# Fitting a minibinder to the methionine-rich loops of a FixH family protein

The surface this binder covered was a patch of loops on a FixH family protein from Methylobacterium, where methionines lay alongside a histidine and a glutamate. The binder was a helical miniprotein of 63 residues.

Target sequence: MGTGVALASSFSRGSSDPYAFELVEREVKQGYGTTILVRLVDERTGKVVPDAVLFISRIDMSPHGMAAMTAPLELQADTMPGYYRFETDLSMEGAWALTLAAKIPGHPNPIQRRLVLQAVP

Starting binder: SFYEENFPGYPREDVRAHLDFLRTKNPHILASLERMPPERKIYIFRRLLEAFLEERRKRAAAQ

The predicted pose of the binder on its target:
């Protein structure tokens, strides 16, 4: 199943790769010191990928058309392999887009994924 | 209005355009802002306004 009947959406690379970032919780509390927990899985096996190295992390309000409205993301050192815990300050309720990029040892191309989470009261 | 009175350094038309955008496209964000204390409302609105204006500039430059 490597080749999808993809539209001409020039970036079907993500759909052919078995790797996915997953939010452990899709809803997080709006506010100061909010934690976002993400894991990287190989969707073919369901197993966590323990040794990828993040090199891009960004969160913003692009789902609401205000992409320059960002929040700090601080990756914490105390995560389990394959899990990425961020501390952030989500100043608004609403949808926030989390963009992550990682290098996976043994895989020639880095991956980049966008996740949407909800900041709730 | 509260927002127009507290943002005299911006053209009033830009503040109004942002309010119209929030009211029509993101009404729950506007509602959330209205629940905030005044000082926080000003801070957050400024950041949202600047992000709105940045998006508008990018869109204009792409045409």
């Amino acid at each position: 199943m490597g080749t999808g009947v993809a539209l001409a959406s020039s970036f079907s690379r993500g759909s052919s790769d078995p790797y996915a970032f997953e939010l452990v919780e899709r809803e997080v509390k709006q506010g100061y010191g909010t934690t976002i927990l993400v894991r990287l899985v190989d969707e073919r096996t369901g197993k966590v990928v323990p040794d990828a190295v993040l090199f891009i992390s960004r969160i913003d309000m692009s789902p609401h058309g205000m992409a320059a409205m960002t929040a700090p993301l601080e990756l914490q050192a105390d995560t389990m392999p394959g899990y990425y815990r961020f501390e952030t300050d989500l100043s608004m309720e609403g949808a926030w887009a989390l963009t992550l990029a990682a290098k996976i040892p043994g895989h020639p191309n880095p991956i980049q994924r966008r996740l949407v989470l909800q900041a709730v009261p | 209005s509260f927002y127009e009175e507290n943002f005299p350094g911006y053209p009033r038309e830009d503040v109004r355009a942002h309010l119209d955008f929030l009211r029509t496209k993101n009404p729950h964000i506007l509602a959330s802002l209205e629940r905030m204390p005044p000082e926080r409302k000003i801070y957050i609105f400024r950041r949202l306004l600047e992000a709105f204006l940045e998006e508008r500039r990018k869109r204009a430059a792409a045409q």

All structures and outcomes here were computed, with predicted complexes judged at their interface, and none was measured. Each variant was built on and compared with the best design up to that point, called the template.

## Helices 2 and 4 against the target loops

The binder edit F21->S ranked worse. In helix 2, the ring of F21 had rested against target M66, whereas serine kept no lasting contact. A small polar side chain probably could not cover the greasy methionine.

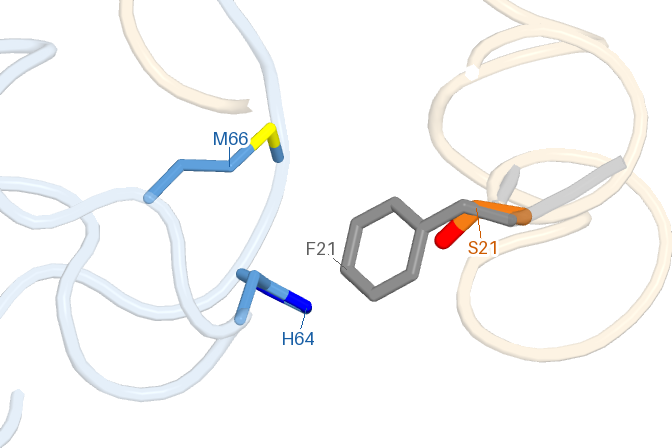
F21->S near target H64 and M66, with the old side chain in gray, the new one in orange and target residues in blue. In every panel, a dashed line is a polar contact in that particular model; the text follows the consensus of the predictions, so the two can differ.

R40->N, in helix 4, gave a much poorer predicted binder. The arginine had only grazed target Q30 and S91, and the shorter, uncharged asparagine made no consistent contact. So light a touch does not explain so large a drop.

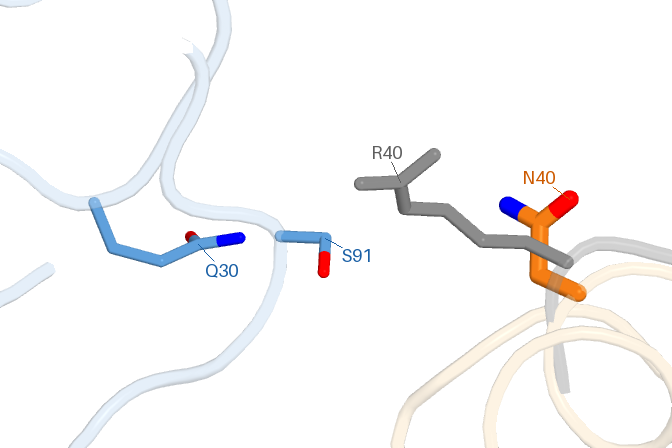
R40->N beside target Q30 and S91.

Together, A51->E and E55->R in helix 4 ranked far worse. Binder A51 had nestled against target M66, A68 and M69, while E55 had brushed G65 and A67. The variant could not be placed reliably on the target. A carboxylate in alanine's nonpolar niche is a plausible cause, though the edits were not separated.

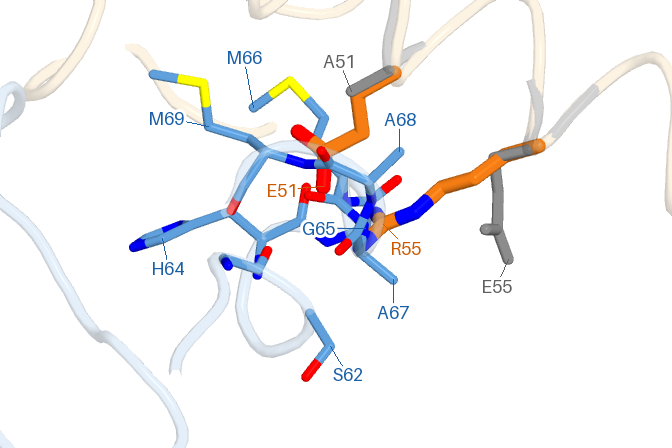
A51->E and E55->R, overlaid on the template's pose near target G65, M66, A67, A68 and M69.

L48->A was predicted to be very harmful. From helix 4, the leucine had reached target M66, M69 and M92, and with alanine the binding mode became uncertain. Trimming it to a methyl group probably left a cavity in the middle of the hydrophobic interface.

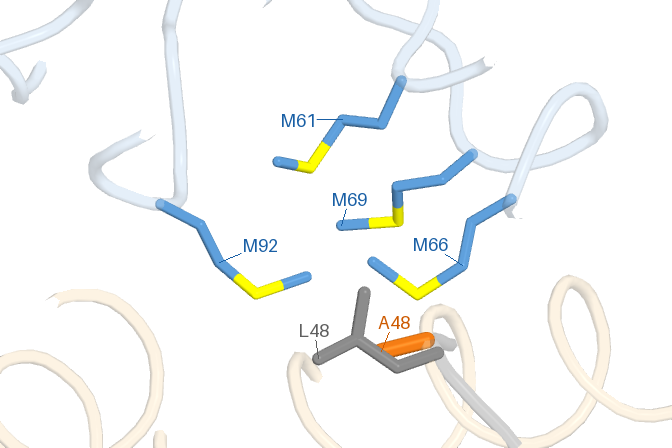
L48->A among target M61, M66, M69 and M92.

## Helix 3 between target H64 and M92

I29->V ranked worse. The binder's isoleucine had lain against target H64 and M92, and valine still touched both. Being one carbon smaller, it may have filled the space less snugly.

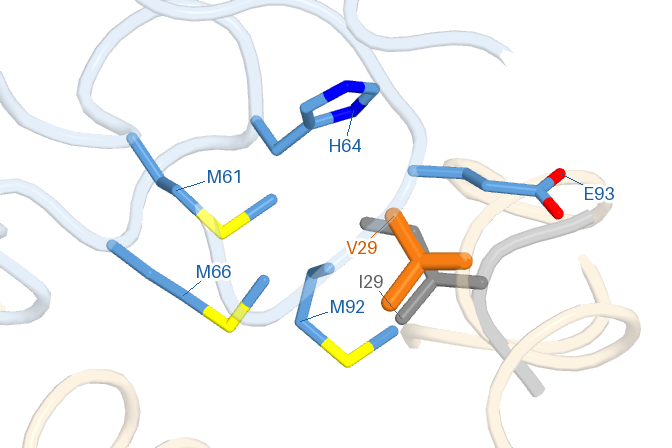
I29->V with target H64, M92 and their neighbors.

Combining I29->M with S32->N was predicted to weaken binding greatly. The template had held I29 against target H64 and M92 and S32 against E93, but the variant had no dependable pose. Flexible methionine may have fitted poorly, or the larger asparagine may have crowded E93.

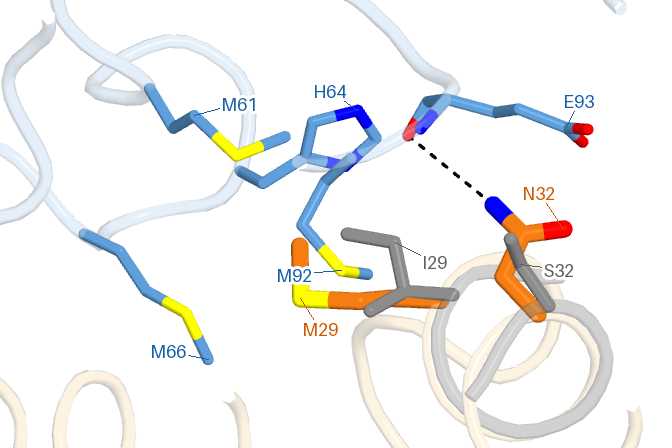
I29->M and S32->N near target H64, M92 and E93.

I29->Q on its own also ranked far worse. The isoleucine's packing against target H64 and M92 gave way to an uncertain complex. An amide needs hydrogen-bond partners, which a spot suited to a hydrocarbon may not have offered.

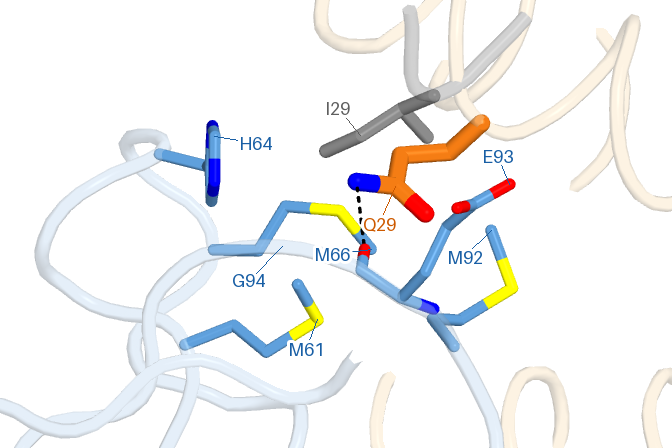
I29->Q facing target M61, H64 and M92.

## Around target M66 and M92

L22->F, in helix 2, made a far poorer predicted binder. Leucine had only skimmed target M66, yet with phenylalanine the binder could not be confidently positioned. That faint contact explains little, though the ring might have disturbed the packing of the binder's own helices.

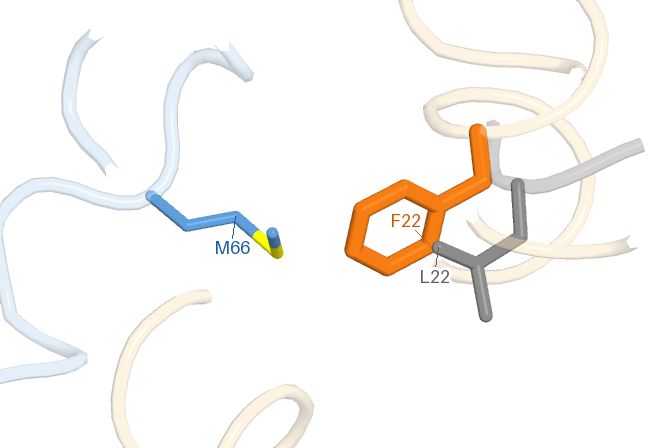
L22->F near target M66.

I44->L, in helix 4, ranked better. Both side chains leaned on target M92, and elsewhere the packing of binder E54 against target A68 was lost, so the contacts showed no obvious gain. Leucine branches farther from the backbone and favors helices more than isoleucine does, either of which could have helped. This variant became the template.

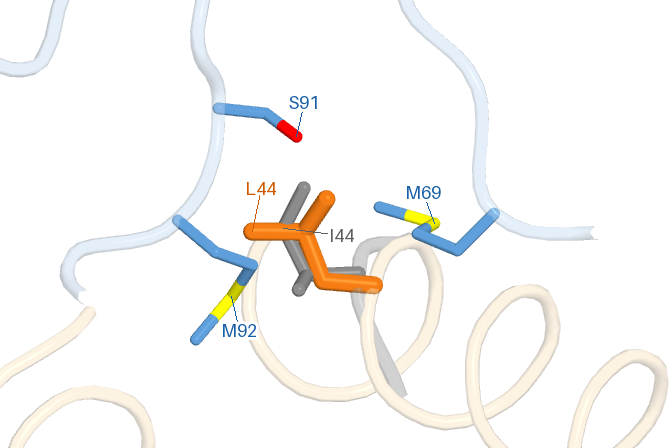
I44->L beside target M69, S91 and M92.

## Helix 3 and outlying positions

The pair I29->L and E54->M ranked worse. In this template I29 met target M61, H64 and M92, and leucine kept those partners. In helix 4, methionine packed against target A68, which the glutamate had merely brushed. The closer contact brought no net benefit. Leucine's different branching may have cost more, but neither edit was tried alone.

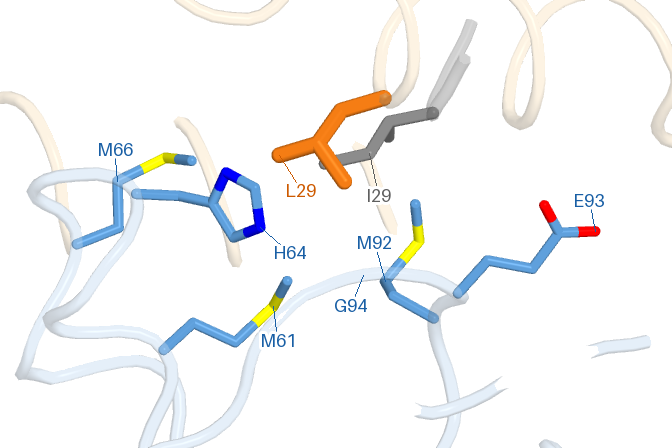
I29->L with target M61, H64 and M92.

S1->N with H28->G was predicted to be helpful. Neither binder position, at the N-terminus or in helix 3, had a persistent target contact before or after, so the contacts do not account for the gain. It may have come through the binder's own conformation, and it cannot be assigned to either edit. Both were carried forward.

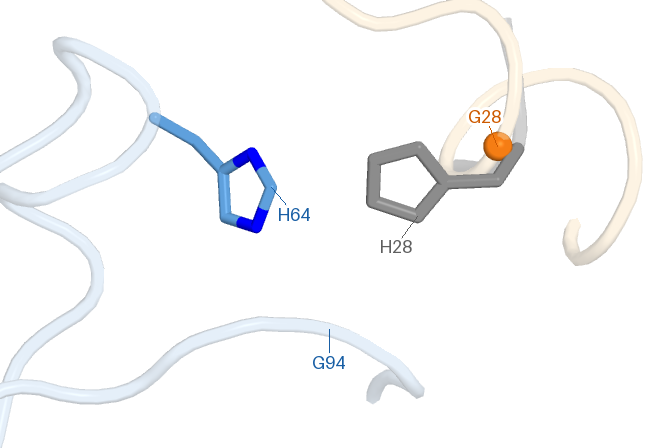
H28->G with target H64 and G94.

I29->N plus R40->W ranked far worse. Binder I29 had sat against target M61, H64 and M92, and R40 in this template had formed a hydrogen bond to target Y32. No trustworthy pose emerged for the variant. It put a polar group in a hydrophobic spot and exchanged a flexible, charged side chain for a bulky ring, and either could have been responsible.

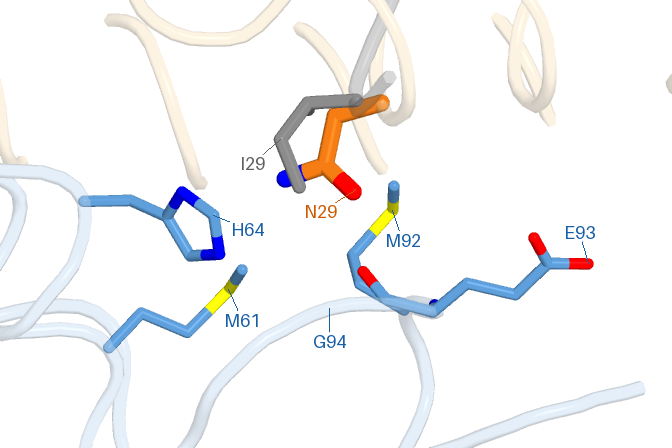
I29->N, overlaid on the template's pose near target M61, H64 and M92.

## The face over target M66 to M69

H18->F, in helix 2, was predicted to strengthen binding. Histidine had made only glancing contact with target M66, whereas phenylalanine packed against it, as binder F21 did. Methionine's polarizable sulfur sits well against aromatic faces, and a nonpolar ring probably covered it better than the polar imidazole had. The edit joined the template.

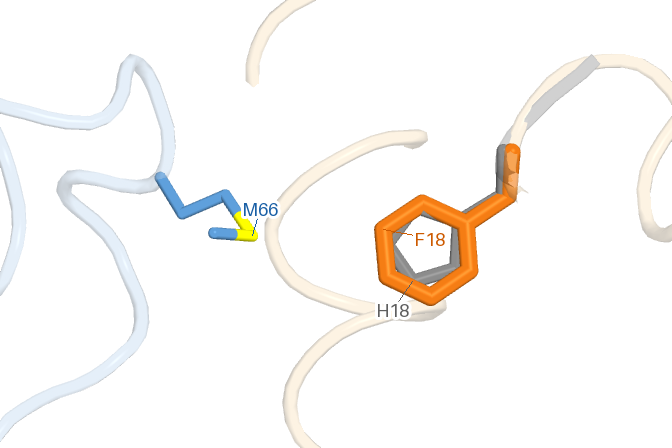
H18->F next to target M66.

M36->L together with A51->Y was a much poorer predicted binder. M36, in the binder loop before helix 4, had touched target M92, while A51 had fitted against M66, A68 and M69. The variant's placement was unreliable. Tyrosine may have been too large, or leucine may have lacked methionine's reach, and this variant could not distinguish the two.

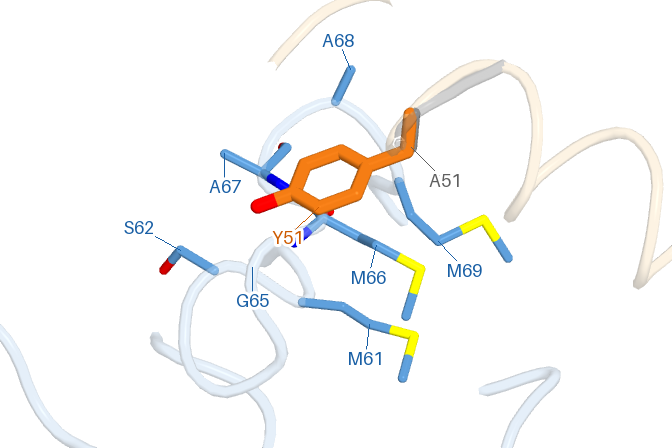
A51->Y, overlaid on the template's pose near target M66, A68 and M69.

F18->I ranked worse. The phenylalanine had covered target M66, but isoleucine held no stable contact with the target. Hydrophobicity alone was apparently not enough, and the comparison with both histidine and isoleucine suggested a need for a side chain that was nonpolar and also had a ring's reach.

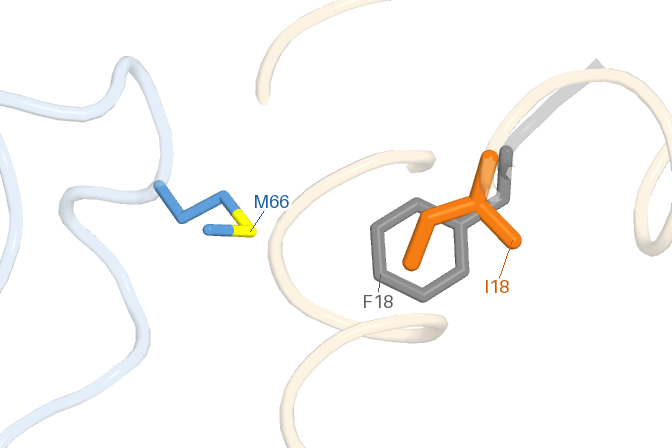
F18->I next to target M66.

## Along helix 4

Y43->H was predicted to be harmless, ranking about level with the template. Neither tyrosine nor histidine engaged the target consistently, which fitted a position outside the interface. The template kept Y43.

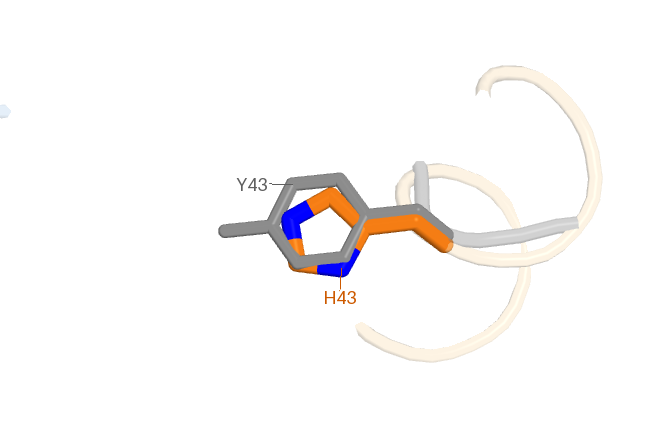
Y43->H, with no target residue close enough to be drawn.

L48->E ranked far worse. Leucine had bridged target M66, M69 and M92, and the glutamate variant had no reliable binding mode. Burying a charge among methionines would be costly. Taken with the alanine result, this suggested that the position needed both bulk and nonpolar character.

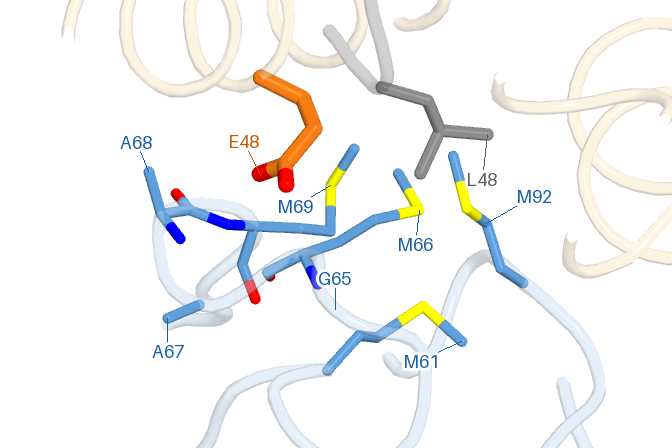
L48->E amid target M66, M69 and M92.

A51->Y alone was predicted to be very harmful. Alanine's close fit against target M66, A68 and M69 was again replaced by an uncertain pose, most likely because a large ring had no room there. Tyrosine was therefore enough to produce a drop like that of the earlier pair, leaving the effect of M36->L unknown.

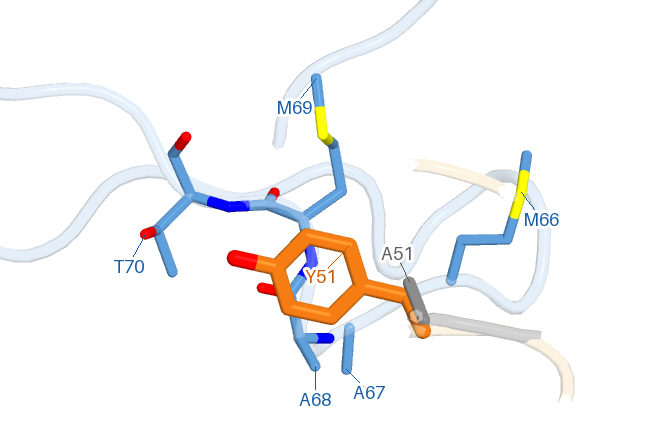
A51->Y, overlaid on the template's pose near target M66, A68, M69 and T70.

## What this target wants from a binder

The best design carried S1->N, H18->F, H28->G and I44->L. It ranked far better than the starting binder, and its interface was predicted with confidence.

Best design: NFYEENFPGYPREDVRAFLDFLRTKNPGILASLERMPPERKIYLFRRLLEAFLEERRKRAAAQ

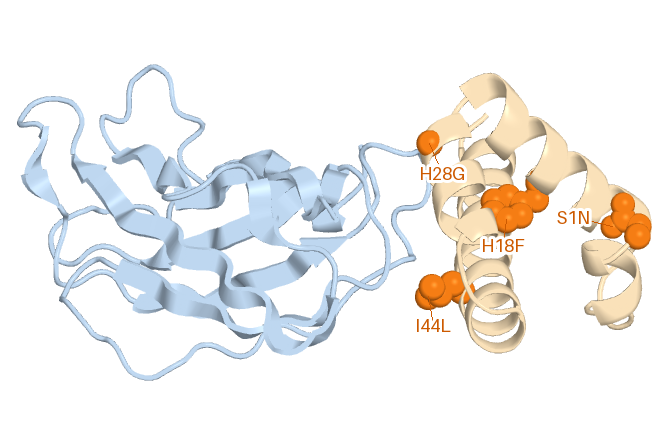
The whole final complex, with the target in pale blue, the binder in pale orange and side chains that differ from the start as orange spheres.

Above all, the predictions favored closely fitted nonpolar cover for the target's methionines. On the binder, that meant phenylalanines at 18 and 21 over target M66, leucine at 48 spanning M66, M69 and M92, and leucine at 44 against M92, which binder L33 and M36 also touched. Position 29 did best with isoleucine between target H64 and M92, and position 51 with a small alanine against M66, A68 and M69.

Polar contacts bordered this core. Binder N26 hydrogen-bonded to the side chain and backbone of target H64, R35 formed a salt bridge with target E93, and R47 lay along target M69 while bonding to the backbone of T70. These binder residues were never edited, so their importance was not tested.

The predictions argued against shrinking binder residues 21, 29 or 48, placing polar or charged groups at 29 or 48, and putting a large ring at 22 or 51. They also favored keeping R40, despite its light contact with the target.